The surface covered by the binder had two parts: an extended, isoleucine-rich strand at the target's N-terminus, and a helical patch around a tryptophan, next to the C-terminal tail. The target was a DUF4248 domain-containing protein from Bacteroidales, and the binder a 63-residue minibinder with one strand and three helices. Every structure and outcome here was computed, and none was tested experimentally.

Target sequence: MTIAIKIRMKNTEEIPVKSYSLSELSQLYSPTLSLSAATKQLLRWMLRHPNLVSRLQETGWQKRQRRFSPKQISLLFDCIGPP

Starting binder, the first lead: SVIEIIVRNRRDKREAARRLRELAEAAKRDPSARDQLLQQLKESSGDPQVRFYYNLVRDRLNQ

Modelled complex:
Amino acid sequence: MTIAIKIRMKNTEEIPVKSYSLSELSQLYSPTLSLSAATKQLLRWMLRHPNLVSRLQETGWQKRQRRFSPKQISLLFDCIGPP
Amino acid sequence: SVIEIIVRNRRDKREAARRLRELAEAAKRDPSARDQLLQQLKESSGDPQVRFYYNLVRDRLNQ
């Protein structure tokens, strides 16, 4: 199978950069998954990124936190892409 | 095969995600297709919007 993929982003609605809970953010990324599955997927993407967690911790984020500040959301969207 | 995906709104984004998941699932059985899919998305992942799709496809291929 030979694949050539071209994705064109045109006039897309943007998810606003603001504070979200982990639950809200997880559902934004995976609206068709259960909350548990969506949360596991999001955490996996965050941990897989080479420096997102360390950058979040530099802003004062702690691993047990269940909410992100707007600054932390901006970093997250930059690193793994917005939902 | 050439796949062009145009995303203009949130409905298009959901449809693109569905199409890319299906393509990733089909590519699990074909290492050449798997590598092509990942490489093409990775090359475009400088755009944060495409980076979402790259993560989606990579996650599906590793399941």

## Candidate 1

Q49E+N55Y changed the binder's third helix, where Gln49 lay against target Met9 and Pro82, and Asn55 touched target Trp45 and hydrogen-bonded to the Ile80 backbone. The pair was predicted to weaken binding greatly. No reliable pose emerged; tyrosine may have been too large to keep asparagine's hydrogen bond.

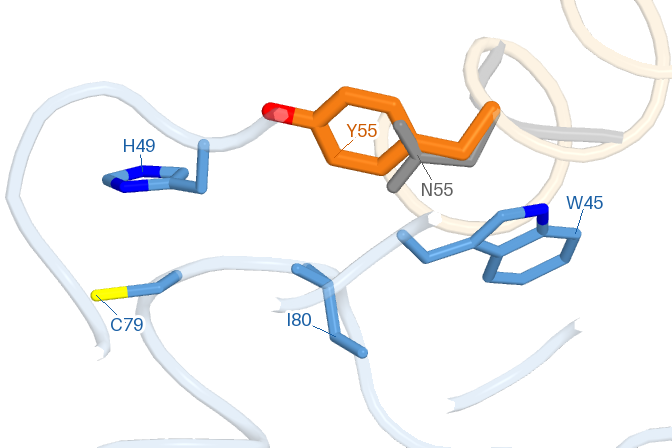
N55Y overlaid on the earlier pose near target Trp45 and Ile80, with the old side chain gray, the new one orange and target residues blue. Only one of the repeated predictions is pictured each time, with dashes for its possible hydrogen bonds; only those that persist from model to model count as bonds in the text.

## Candidate 2

V2F+I3A altered the binder's strand, where Val2 touched target Ala4 and Ile3 paired backbones with target Ala4 and Lys6. Predicted binding weakened sharply, and the binder's placement became uncertain. Alanine favors strands less than isoleucine, which may have loosened the pairing, though neither edit was isolated.

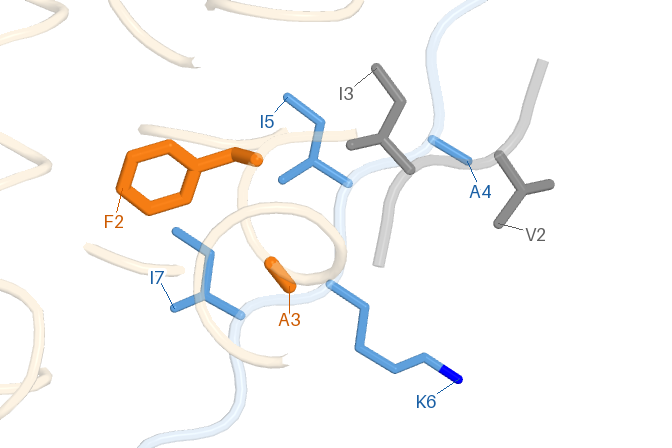
V2F+I3A overlaid on the earlier pose, along target Ala4 to Ile7.

## Candidate 3

V2E+S44Q replaced the valine beside target Ala4, along with binder Ser44, a second-helix residue without a steady partner. Much weaker binding was predicted. With no trustworthy pose, there were no contacts to explain why.

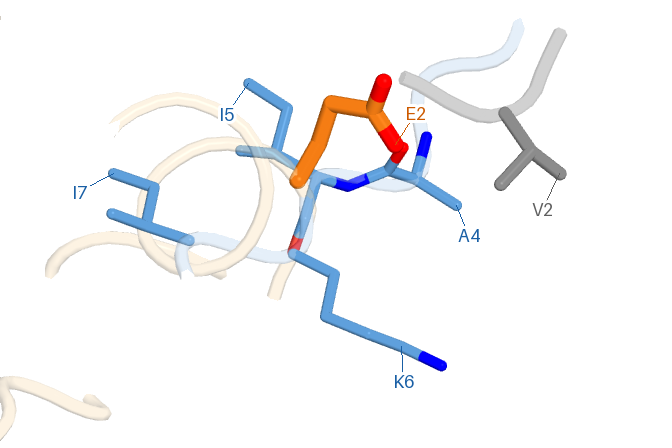
V2E overlaid on the earlier pose, near target Ala4 and Lys6.

## Candidate 4

S44Q+Y53F lengthened the same serine and removed the hydroxyl from binder Tyr53, which rested on target Ile7 and Met9. This was predicted to weaken binding severely. The complex was too uncertain to interpret, and the starting design remained the current lead.

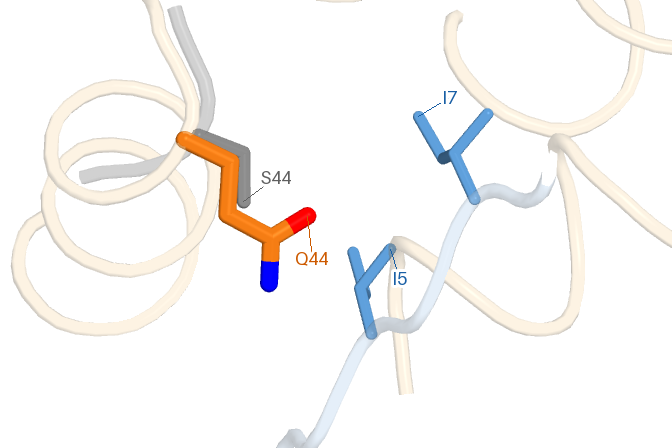
S44Q overlaid on the earlier pose, near target Ile5 and Ile7.

## Candidate 5

V2E+A33M changed binder Val2, on target Ala4, and second-helix Ala33, on target Met1. The pair was predicted to strengthen binding and became the current lead. Glu2 only grazed target Ala4, and Met33 target Ile3, but binder Ile6 gained contact with target Lys10, and binder Gln36 with target Thr2 and Ile3. The benefit may therefore have been indirect.

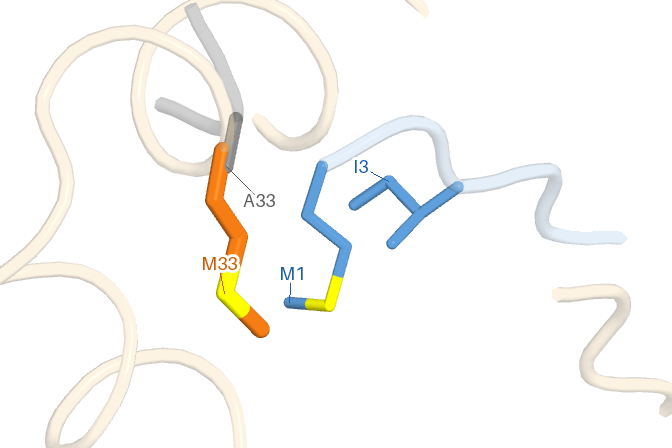
A33M beside target Met1 and Ile3.

## Candidate 6

Next came I5M+Y53F+R58E. Binder Ile5 paired backbones with target Lys6 and Arg8, Tyr53 covered target Ile7 and Met9, and third-helix Arg58 sat against the equally positive target Arg48. Predicted binding strengthened, and all three edits were kept. Met5 preserved the pairing and reached target Ile7, Phe53 retained both partners, and Glu58 brushed target Arg48. Added packing and relief of charge repulsion were both plausible reasons.

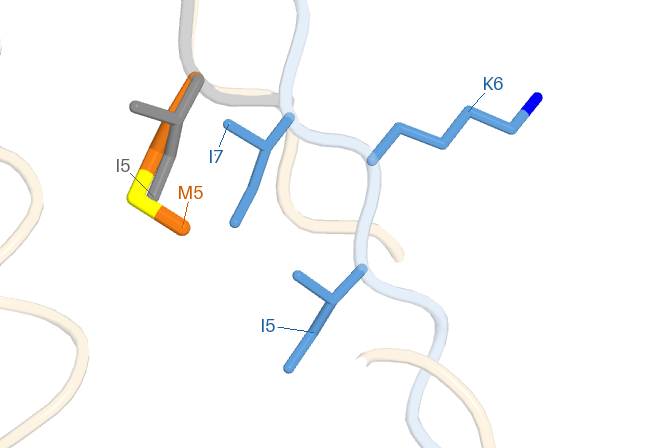
I5M beside target Ile5, Lys6 and Ile7.

## Candidate 7

R10V shortened a first-helix arginine that lay against target Glu13 and Ile15. It was predicted to weaken binding. Valine held no steady contact and the pose shifted, suggesting that the long, positive side chain had helped position the binder.

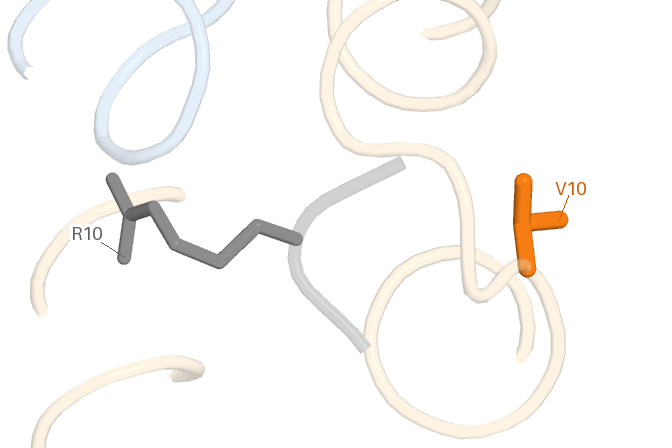
R10V with the old binder overlaid on the new pose and no target residue near enough to draw.

## Candidate 8

E4D+A26K+Q40N spanned the strand and two helices. Binder Glu4 formed a salt bridge with target Arg8, Ala26 had no regular partner, and Gln40 touched target Ala4 while hydrogen-bonding to the Ile3 and Ile5 backbone. Binding was predicted to weaken greatly, with no dependable pose. Aspartate and asparagine, each one carbon shorter, may have fallen short of those partners.

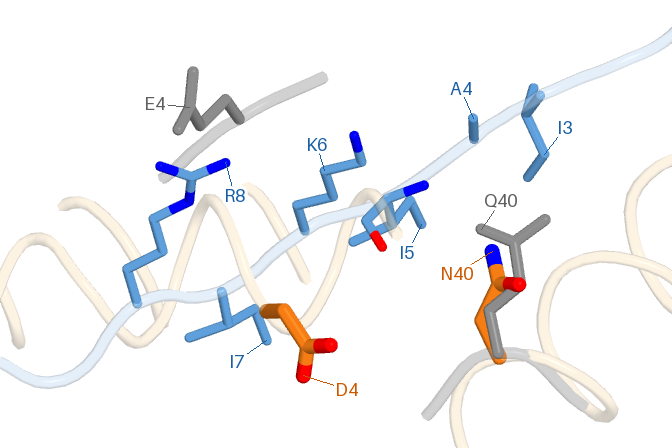
E4D+Q40N overlaid on the earlier pose, along target Ile3 to Arg8.

## Candidate 9

S44Q+E58R changed the unengaged binder Ser44 and restored arginine where Glu58 skimmed target Arg48. The prediction was for far weaker binding, without a credible pose. Renewed repulsion between the arginines could have contributed.

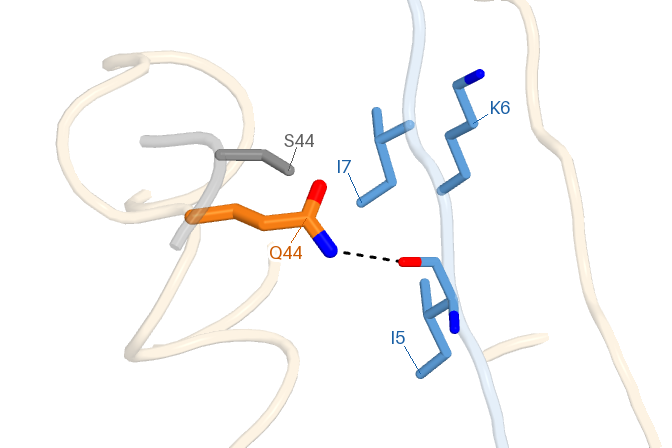
S44Q near target Ile5, Lys6 and Ile7.

## Candidate 10

I3Y+R8E+Q49L edited binder Ile3, paired with target Ala4 and Lys6; loop residue Arg8, loosely beside target Lys10 to Glu13; and Gln49, on target Met9 and Pro82. Together they were predicted to weaken binding. Tyr3 kept the pairing and touched target Ile3, Glu8 met target Lys10, and Leu49 retained its partners, so the contacts left the decline unexplained.

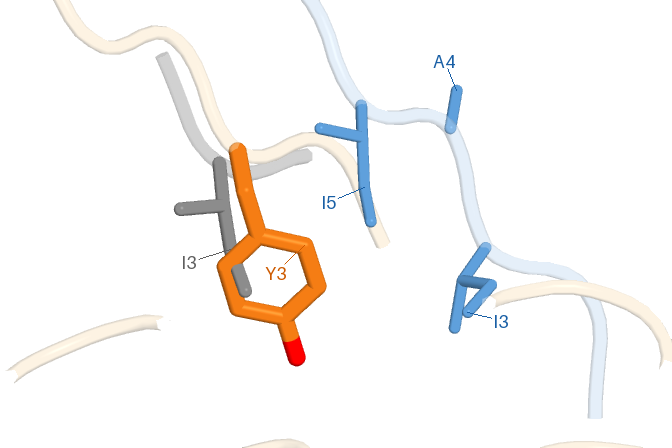
I3Y beside target Ile3, Ala4 and Ile5.

## Candidate 11

I6D+P48L replaced binder Ile6, on target Lys10, and third-helix Pro48, which hardly reached target Phe77, Gly81 and Pro82. Stronger predicted binding made this the current lead. Asp6 added a salt bridge to target Arg8, and Leu48 settled against target Asp78. Either the charge pairing or leucine's longer reach could have helped.

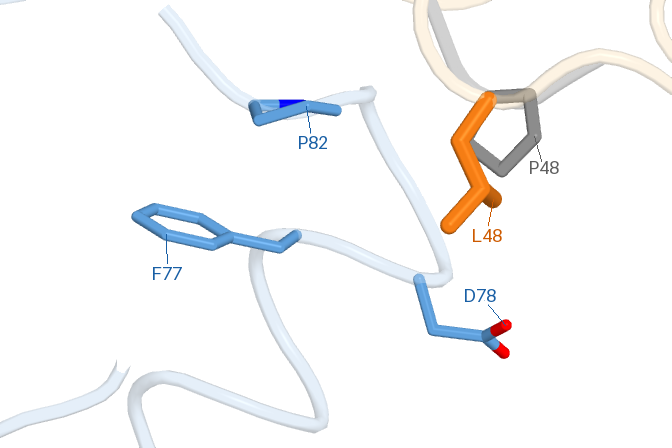
P48L near target Phe77, Asp78 and Pro82.

## Candidate 12

S44Q now came alone, at a serine still lacking a steady contact. It was predicted to strengthen binding and was carried forward. Gln44 hydrogen-bonded to the backbone of target Ile5 and Ile7, apparently spanning a gap that serine could not. The three earlier losses involving this edit probably reflected its companions or the different leads beneath it.

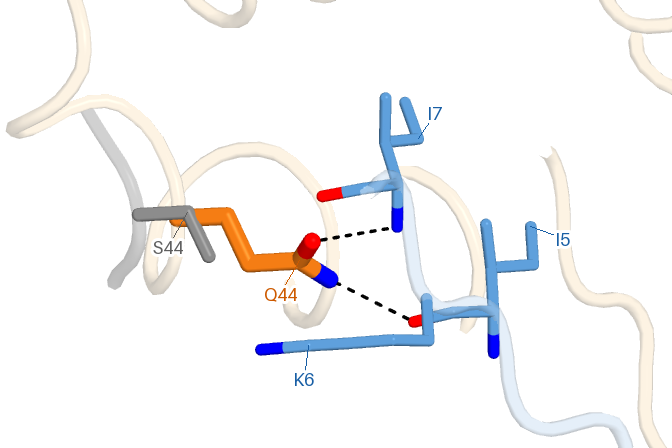
S44Q alongside target Ile5 to Ile7.

## Candidate 13

D6Y+L56W put aromatic rings at binder Asp6, bridged to target Arg8, and third-helix Leu56, on target Trp45. Predicted binding weakened steeply. Both rings touched the same partners, but the salt bridge vanished and binder Phe52 lost target Pro83, perhaps because the added bulk disturbed nearby packing.

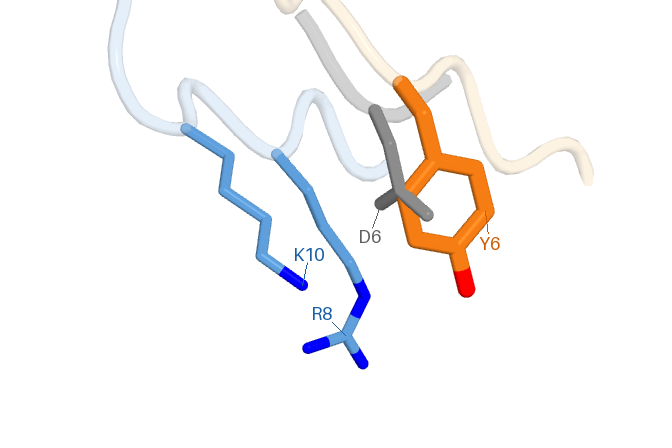
D6Y near target Arg8 and Lys10.

## Candidate 14

L20M+L37F+L48F changed one leucine in each helix: Leu20 grazed target Ile7, Leu37 touched target Ile5, and Leu48 met target Asp78. The set was predicted to weaken binding. Each replacement lay against its predecessor's partner, but binder Met5, Arg51 and Phe52 lost packing with target Ile7, Ile80 and Gly81, respectively. The new shapes may have displaced their neighbors.

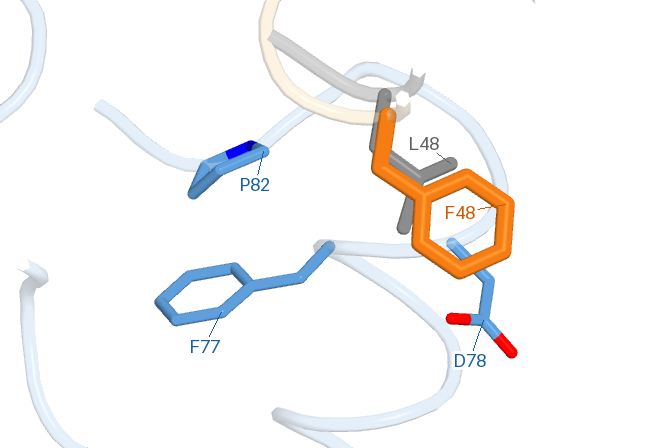
L48F near target Phe77, Asp78 and Pro82.

## Candidate 15

R10L+K13G removed two positive charges from the first helix. Binder Arg10 touched target Ile15 and hydrogen-bonded to the Pro83 backbone, while Lys13 bonded to the backbone of target Pro82 and Pro83. A large weakening of binding was predicted. Leu10 scarcely reached Pro83 and Gly13 held nothing, suggesting that the target's C-terminus favored long, positive hydrogen-bond donors.

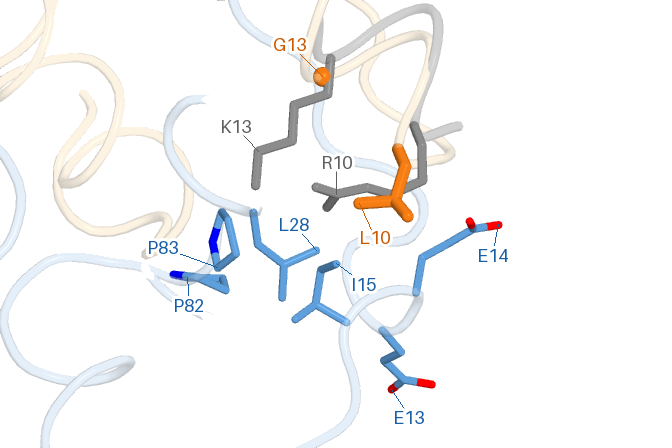
R10L+K13G near target Glu13, Ile15, Pro82 and Pro83.

## Candidate 16

E2F+D6I exchanged two acidic strand residues: Glu2, just touching target Ala4, and Asp6, bridged to target Arg8. This was predicted to strengthen binding and became the current lead. Phe2 lay across target Ala4 and Lys6, while Ile6 only brushed target Arg8 and Lys10. Ring packing and isoleucine's preference for strands may have outweighed the lost salt bridge.

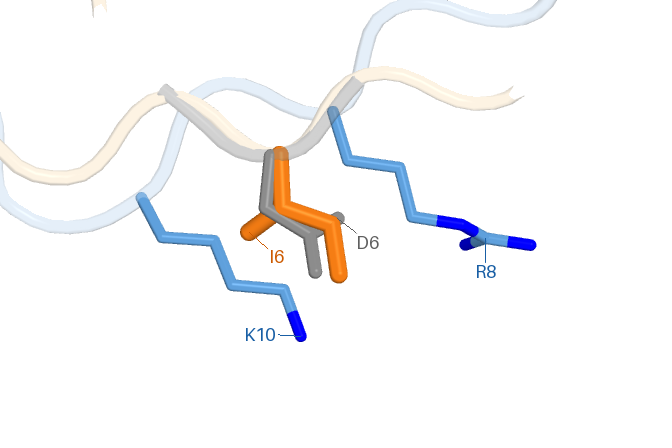
D6I near target Arg8 and Lys10.

## Candidate 17

I6D+F52W changed binder Ile6, lightly against target Arg8 and Lys10, and third-helix Phe52, nestled among target Tyr29, Trp45, Gly81 and Pro83. Predicted binding weakened. Asp6 regained its salt bridge and Trp52 hydrogen-bonded to the target Tyr29 backbone, but the Gly81 contact disappeared, and binder Phe2 and Arg10 lost some packing. Tryptophan may have fitted the pocket less well, though it was never tried alone.

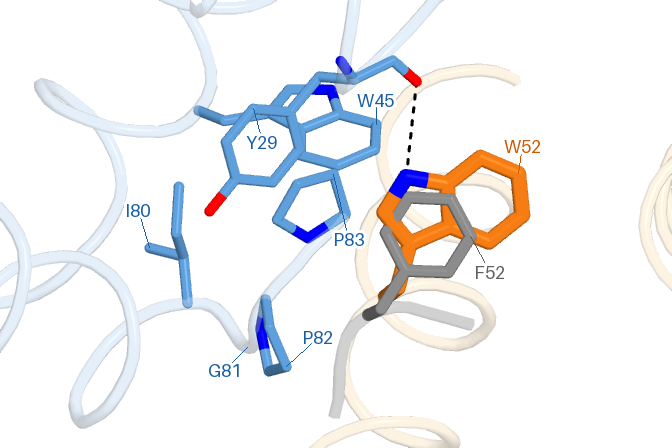
F52W among target Tyr29, Trp45, Gly81 and Pro83.

## What the target wanted

Candidate 16 was the best overall, predicted to bind far more strongly than the start. It carried V2F+I5M+A33M+S44Q+P48L+Y53F+R58E.

Final sequence: SFIEMIVRNRRDKREAARRLRELAEAAKRDPSMRDQLLQQLKEQSGDLQVRFFYNLVEDRLNQ

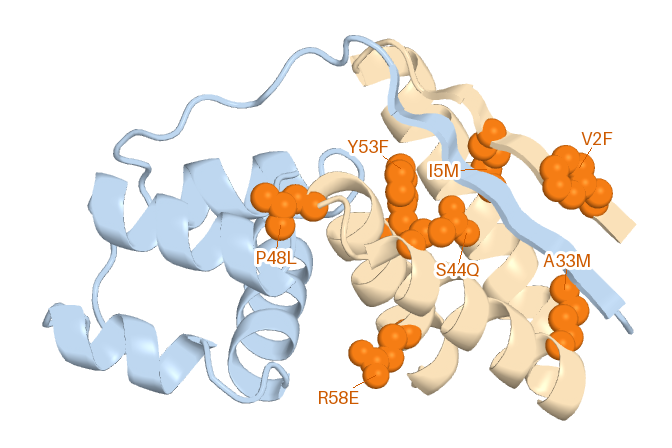
The final complex, with the target pale blue, the binder pale orange and side chains differing from the start as orange spheres.

The predictions favored holding the target's strand in two ways: backbone pairing through binder positions 1, 3, 5 and 7, and side-chain hydrogen bonds from glutamines at 36, 40 and 44. Gln44 was the only gain isolated by a single edit. Hydrophobic binder residues Phe2, Met33, Leu37 and Phe53 covered that strand's side chains, and Glu4 paired with target Arg8.

At the helical patch, the preferred design set binder Phe52, Asn55 and Leu56 against target Trp45, and acidic residues at 58 and 59 by the target's Arg48 and Arg44. Binder Arg10 and Lys13 held the target's tail. The predictions argued against stripping those two basic side chains and, less certainly because the edits were combined, against shortening Glu4 or Gln40, placing a positive charge at 58, or crowding the third helix with larger aromatic rings.